The target is a nuclear transport factor 2 family protein from Actinomycetes.

Target sequence: MDLDKTAANKALVTDWVTKVLIGADYSILTDYVSTESYAQHNPEAADGLDGFGAAAGAWAEAGKPLVYSTAHQIIADGNFVFTRAEGTFGVPAIYNDLWRVADGKIVEHWDVVTPIPEDLPHTNGVF

Starting nanobody, numbered sequentially along the chain: QVQLVESGGGLVQPGRSLRLSCAASGYTGGLFLVAWYRQAPGKQRELVASIATNGNTKYADSVKGRFTISRDNGKNTVYLQMNSLKPEDTAVYYCNVNFSKYWGQGTQVTVSS

Predicted structure:
């Protein structure tokens, strides 16, 4: 376990989530995401920045723009950073994202995005 | 299918202005980032300016204070106002939306005494 690498990767992804996803400043996206390699595991998006851009544009056109509002957990181990965030994707949504970092850039992405339920069998919320 | 149409280029004297337009057909509301790039003969394509959905802009150092990027949200059109043009600004200018791998033909800007 490389604690310096874990801390650096966590800081990178925290800044990415805060400024680009929540702050919606896509003009600085390439400071965080590799232009050389971005392997995508979302079932609706192709690899690469152009794959992300096409998917995000299509979602917005369909009334489901990606909107991140609050980061609830950011957890890192080595090259991997997991983020759980609140926002909307047409409706209020839970964003579960796993990011892989290589050489100071995000190079791989997995997610599950689901609607926030109206009712829960507990009082703890979903975050 | 995104089609990008650049226009507004031309031949101008140093110190003059041009306004470039980028119209993205096939998109009606999904333009989260639009950017202008330029490519001079024998050089690589370089970022000139970009504008994000939140209105934040980014400029290459060589054009700061002279160029202004803006957009018309109602028309999905992005503009590049180029003031105080220099011979070094001579290039084919391209627009790009949402990091697309597809590029238009560009519009030639020539600045010459």
């Amino acid at each position: 376990m490389d604690l310096d690498k874990t801390a650096a990767n966590k800081a990178l992804v925290t800044d990415w989530v805060t400024k680009v996803l929540i702050g919606a400043d896509y003009s600085i996206l390439t400071d965080y995401v590799s232009t050389e390699s971005y392997a995508q595991h979302n079932p609706e998006a192709a690899d690469g920045l152009d794959g992300f851009g096409a998917a995000a544009g299509a979602w917005a056109e369909a009334g489901k723009p990606l909107v991140y509002s609050t980061a609830h957990q950011i957890i890192a181990d080595g090259n991997f950073v997991f983020t759980r965030a609140e926002g909307t994707f047409g409706v209020p949504a839970i964003y579960n994202d796993l990011w892989r970092v290589a050489d100071g850039k995000i190079v791989e992405h997995w997610d599950v995005v689901t609607p926030i339920p109206e009712d829960l069998p507990h009082t703890n919320g979903v975050f | 299918q995104v089609q990008l149409v650049e226009s507004g280029g031309g031949l101008v004297q140093p110190g003059r202005s041009l306004r470039l337009s980028c119209a993205a057909s096939g998109y009606t509301g999904g333009l989260f980032l639009v950017a202008w790039y330029r490519q001079a003969p024998g050089k690589q394509r370089e970022l000139v300016a970009s504008i994000a959905t939140n209105g934040n802009t980014k400029y290459a150092d060589s054009v700061k204070g002279r160029f202004t990027i803006s957009r018309d949200n109602g028309k999905n059109t992005v503009y590049l106002q180029m003031n105080s043009l220099k011979p070094e600004d001579t290039a084919v200018y391209y627009c790009n939306v949402n990091f697309s791998k597809y590029w238009g033909q560009g519009t030639q800007v020539t600045v010459s005494s």

All structures and outcomes here are computed, by predicting each complex and scoring its interface, rather than measured.

Trial 1. What does G30S, in the binder's CDR1, do to the starting design?

Result: Predicted binding is weaker, so the starting design remains the parent, the best so far. G30 grazes target helix residues G57, A60 and E61, while serine reaches only the first two. A side chain may fit poorly this close to the helix.

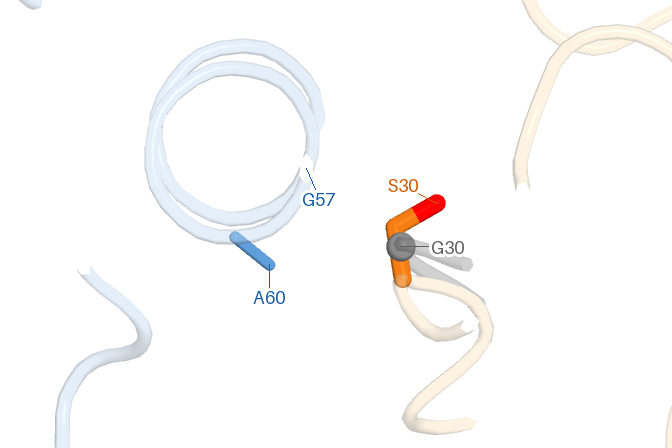
G30S near target G57 and A60, with the old side chain gray, the new one orange and target residues blue. Dashes in these pictures mark polar contacts in a single prediction; only those that persist from model to model count as bonds in the text.

Trial 2. How does G30P fare at the same position?

Result: It is a large predicted loss, and the parent stays. The binder can no longer be placed reliably. Proline restricts the backbone and removes its NH, so both substitutions suggest that this loop benefits from glycine's small size and flexibility.

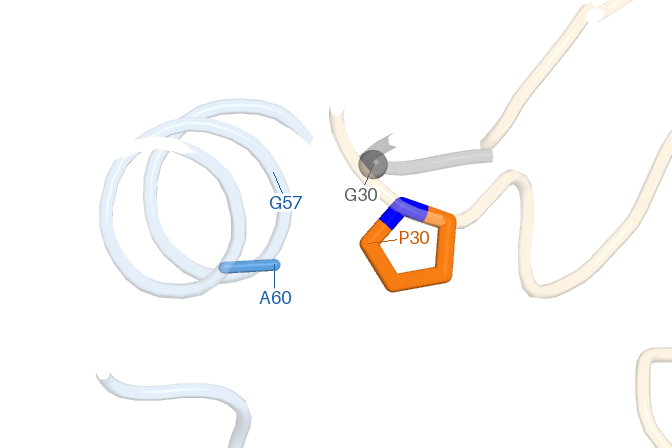
G30P near target G57 and A60.

Trial 3. What follows from L33F in CDR1?

Result: The variant is superior by the score and becomes the parent. Like leucine, phenylalanine rests against target loop residues Y26 and S27. The partners are unchanged, but a broad ring may cover them more fully.

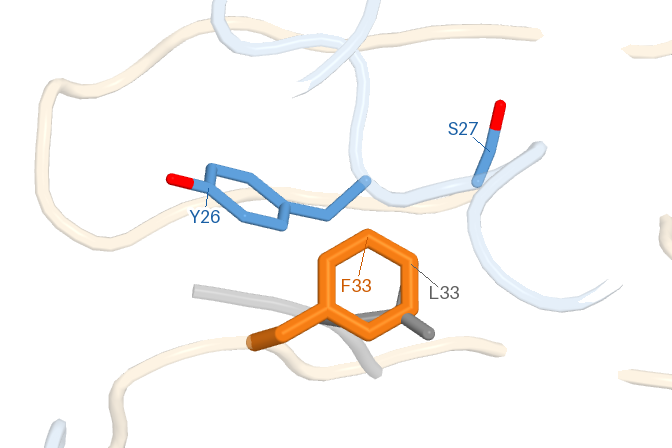
L33F beside target Y26 and S27.

Trial 4. How does N98S, in CDR3, compare with the parent?

Result: Predicted binding is weaker, and N98 is kept. Asparagine lies against target G53 and hydrogen-bonds to its backbone. Serine keeps the contact but loses the bond, probably because it is shorter.

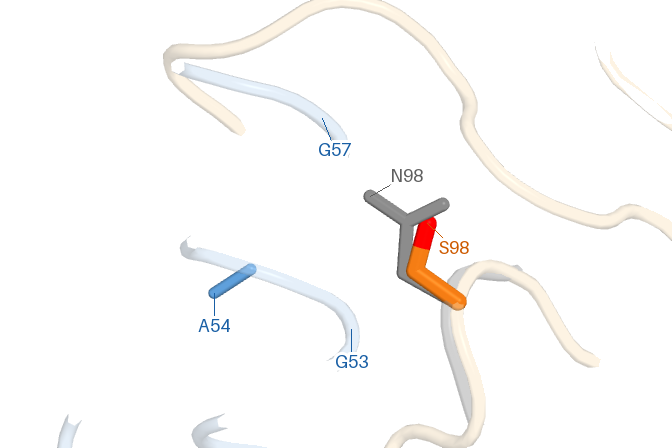
N98S with target G53, A54 and G57.

Trial 5. What happens when F32V in CDR1 is paired with K101N in CDR3?

Result: The pair is inferior by the score and is dropped. F32 meets target Y26, F52 and A56, but the smaller valine reaches only A56. Binder K101 forms a salt bridge with target D50, which neutral asparagine replaces with a hydrogen bond. Either change could account for the loss.

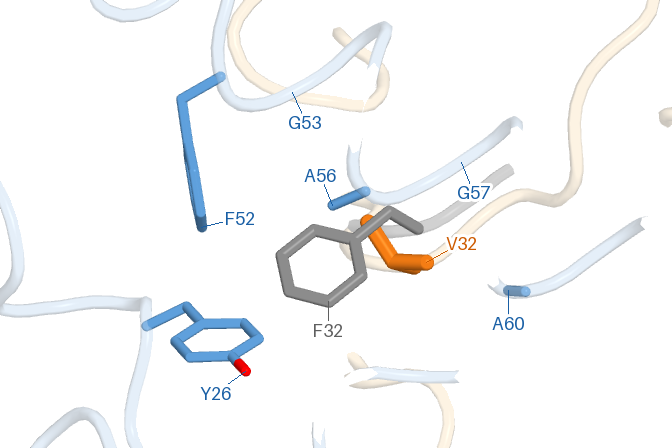
F32V among target Y26, F52, G53, A56, G57 and A60.

Trial 6. What is the effect of F32T together with N98S?

Result: Predicted binding is much weaker, so the parent stands. No dependable binding arrangement emerges. N98S alone was less costly, which suggests that putting small, polar threonine against the target's aromatic Y26 and F52 adds to the damage.

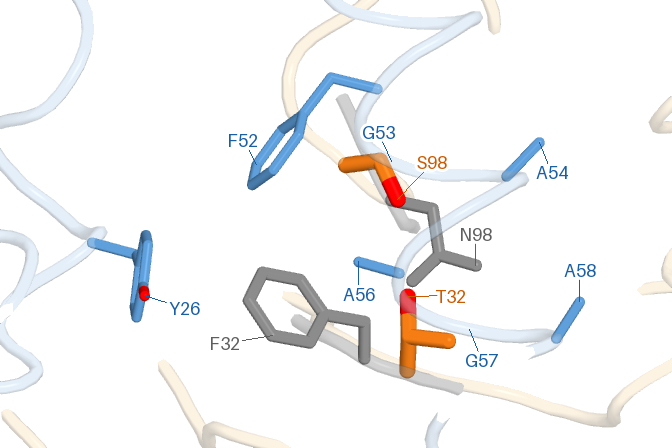
F32T and N98S laid onto the parent's pose, with target Y26, F52, G53, A54, A56, G57 and A58.

Trial 7. How does S50G in CDR2 fare alongside K101I?

Result: This is a predicted loss, and neither is retained. Glycine gives up serine's faint contact with target S27. Isoleucine still touches target D50 and hydrogen-bonds to it through its own backbone, but cannot form the salt bridge. Binder F32, L47 and T53 pick up target L66, S27 and P65 respectively, while binder F99 loses target L49. With so much shifting, no single cause stands out.

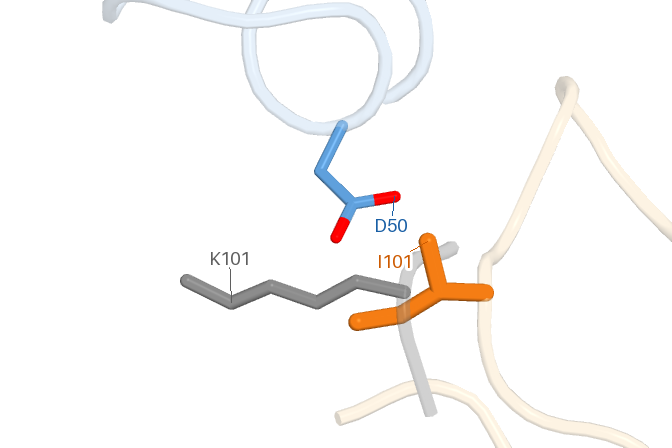
K101I beside target D50.

Trial 8. What do two tyrosines, F33Y and S50Y, do?

Result: The variant is far inferior by the score and is set aside. Binder Y33 keeps target Y26 but loses S27, which binder Y50 now leans against. The two rings may compete for room along this loop, though their effects cannot be separated.

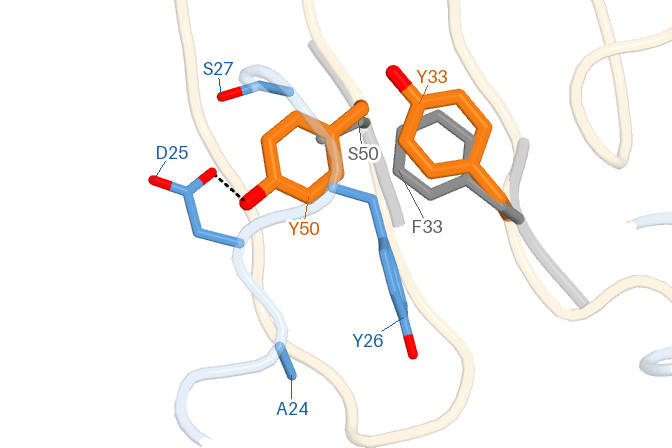
S50Y and F33Y by target A24, D25, Y26 and S27.

Trial 9. What comes of G29L in CDR1 combined with N98T?

Result: A large predicted loss leaves the parent in place. The model finds no convincing placement for the binder. G29 skims target G57, A58 and E61, where leucine may be too bulky, and threonine lacks the amide with which N98 bonds to target G53. Either could be responsible.

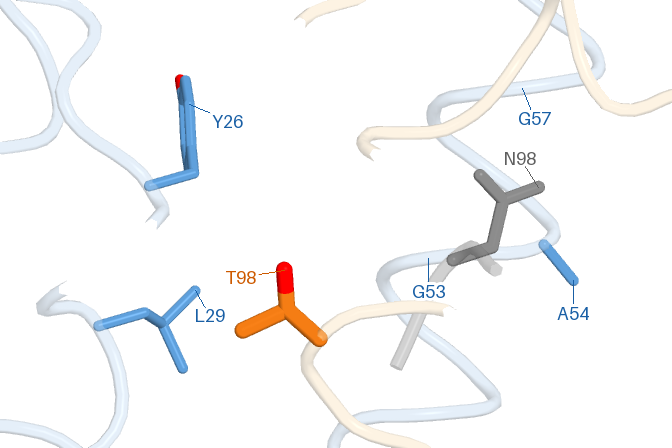
N98T laid onto the parent's pose, with target Y26, L29, G53, A54 and G57.

Trial 10. How does F33Q perform with A52I in CDR2?

Result: Predicted binding is stronger, and both substitutions pass into the new parent. Glutamine gives up the ring's contacts with target Y26 and S27 and makes no lasting ones of its own. Isoleucine reaches target Y26, whereas alanine had no consistent partner in the previous parent. Nonpolar cover of Y26 thus seems to move from binder position 33 to 52, although neither substitution is tested alone.

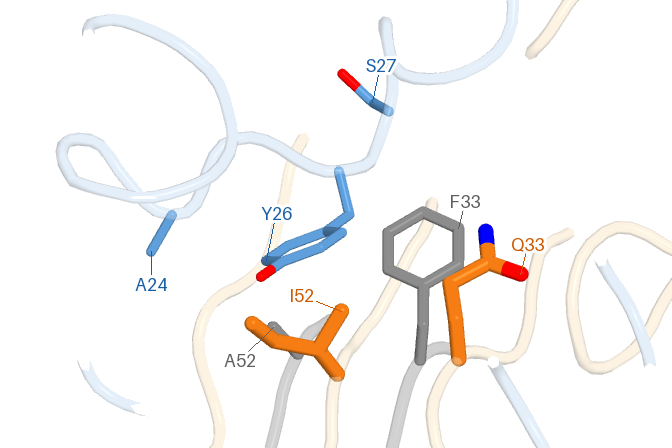
F33Q and A52I near target A24, Y26 and S27.

Trial 11. What does F32P do to this parent?

Result: Predicted binding is far weaker, and F32 stays. Its ring sits against target Y26, F52, G53 and A56, whereas the proline variant has no reliable placement. Proline probably leaves this nonpolar patch unfilled and may also distort CDR1.

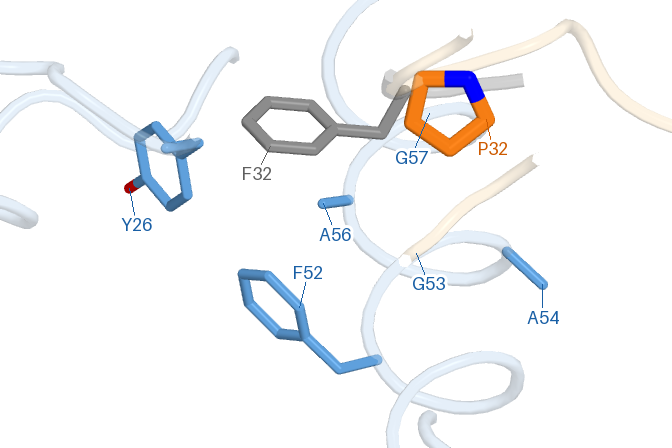
F32P laid onto the parent's pose, with target Y26, F52, G53, A54, A56 and G57.

Trial 12. What happens with F32Y plus N56T in CDR2?

Result: The pair is far inferior by the score and is not kept. Tyrosine adds a hydrogen bond to target Y26 and retains F52 and A56, but loses G53. Threonine sits more firmly against target A24 than asparagine did, and binder I52 also reaches A24. Binder G30 trades its backbone hydrogen bond with target A54 for bonds to G57 and E61, while binder K58 loses target S27. The new contacts may come at the price of a less favorable seating.

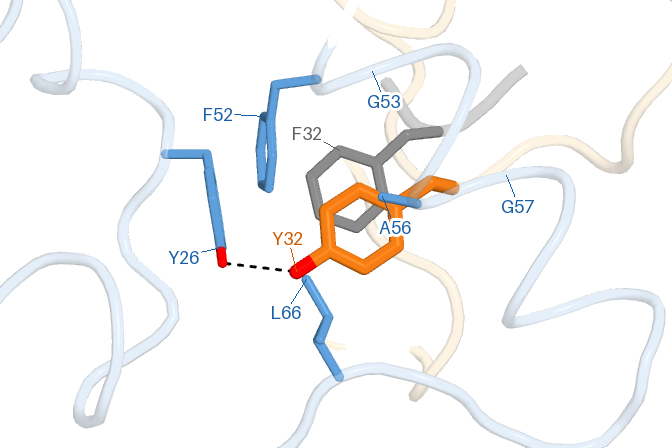
F32Y among target Y26, F52, G53, A56, G57 and L66.

Trial 13. How does N98E compare?

Result: The predicted loss is large, so N98 remains. In this parent, asparagine simply rests against target G53. Glutamate keeps that contact and adds target D50, including a hydrogen bond between their backbones, but binder G30 loses its bond to target A54. A negative charge beside D50 is plausibly unfavorable.

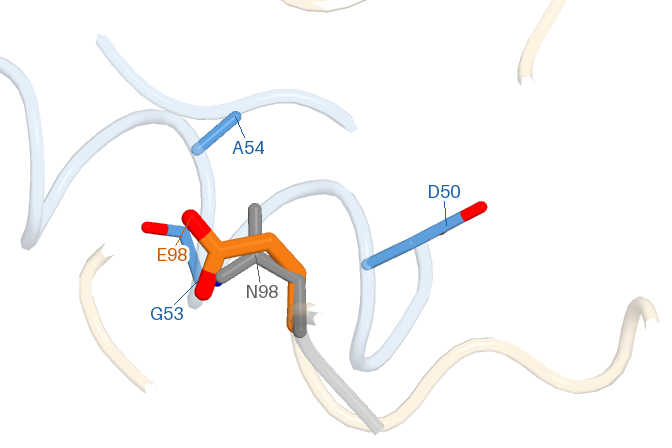
N98E with target D50, G53 and A54.

Trial 14. What is the effect of F32R with F99N in CDR3?

Result: Predicted binding is much weaker, and the parent is unchanged. Where the binder sits becomes uncertain. F99 lies against target Y26, L29, L49 and F52, sharing both aromatic partners with binder F32. Charged and polar replacements probably suit this hydrophobic surface poorly.

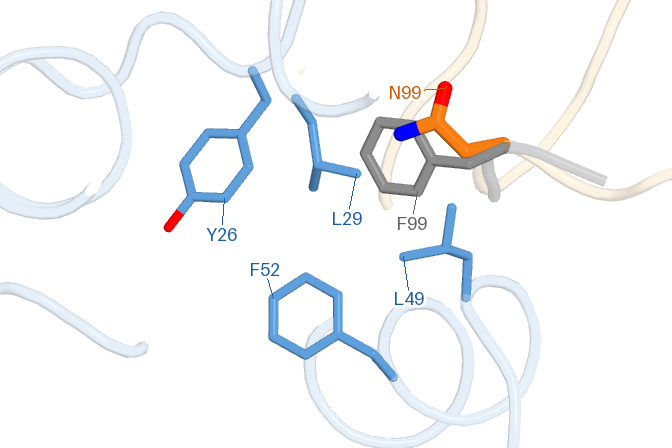
F99N laid onto the parent's pose, with target Y26, L29, L49 and F52.

Trial 15. How do the nonpolar substitutions F32M and F99V fare?

Result: They are far inferior by the score, and both are discarded. No trustworthy complex is predicted. Flexible methionine and short valine lack flat rings, so hydrophobicity alone appears insufficient at one or both positions.

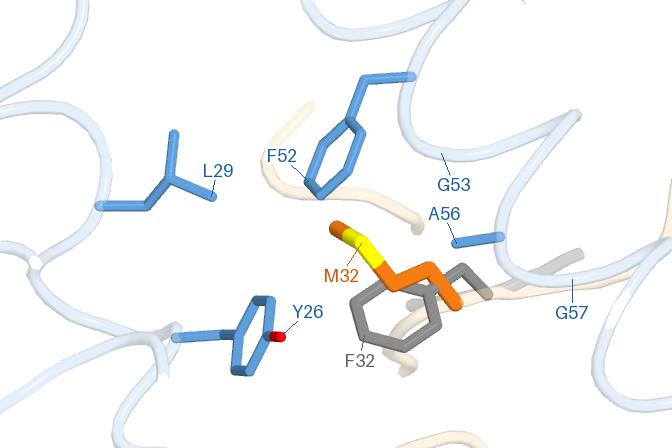
F32M among target Y26, L29, F52, G53, A56 and G57.

Trial 16. What does F32W do on its own?

Result: It brings a large predicted loss, and the parent is kept. The binder has no well-defined placement. Tryptophan is aromatic, but its double ring may be too large for the space between target Y26 and the helix bearing F52, G53 and A56.

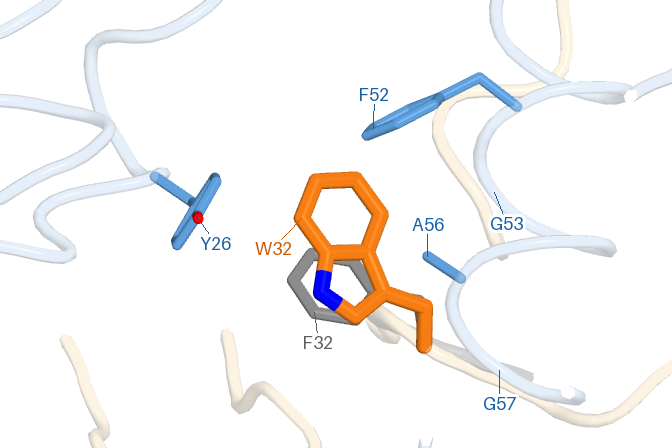
F32W among target Y26, F52, G53, A56 and G57.

Trial 17. What follows from combining F32Y and N98Y?

Result: Predicted binding is far weaker, so the parent holds. The prediction again fails to settle on a binding arrangement. Both original residues touch target G53, and enlarging them may crowd the helix there, though the cost of each is unknown.

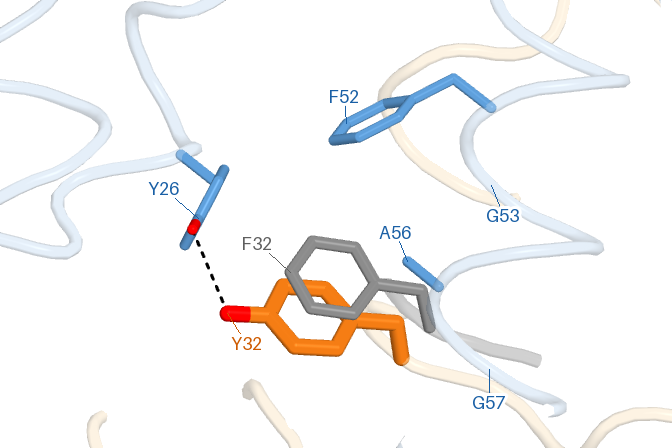
F32Y among target Y26, F52, G53, A56 and G57.

The best design overall comes from trial 10. It differs from the start by L33Q and A52I, is far superior by the score, and has a confidently predicted interface.

Final sequence: QVQLVESGGGLVQPGRSLRLSCAASGYTGGLFQVAWYRQAPGKQRELVASIITNGNTKYADSVKGRFTISRDNGKNTVYLQMNSLKPEDTAVYYCNVNFSKYWGQGTQVTVSS

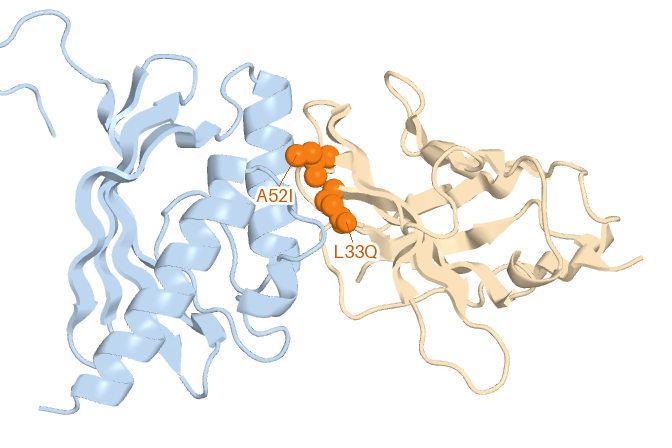
The final complex, with the target pale blue, the binder pale orange and side chains that differ from the start as orange spheres.

Against this target, the predictions favor phenylalanine at binder positions 32 and 99, together covering target Y26, L29, L49, F52, G53 and A56. Every variant replacing F32 fares worse, while F99 is only replaced alongside it. Target Y26 also favors a further nonpolar neighbor, best supplied here by binder I52 paired with Q33.

Along the target helix, the predictions favor glycine at binder position 30, whose backbone bonds to target A54, and a compact, neutral asparagine at 98 against target G53. At the edges, binder T53 meets target A60, and binder K58 touches target S27 and forms a salt bridge with D25. Lysine is worth keeping at binder 101, though the evidence comes from paired substitutions and its bridge to target D50 is not among the final contacts.

The predictions argue against proline in CDR1 at 30 or 32, a larger ring at 32, paired tyrosines at 33 and 50, and an acidic side chain at 98, even where a substitution adds a hydrogen bond.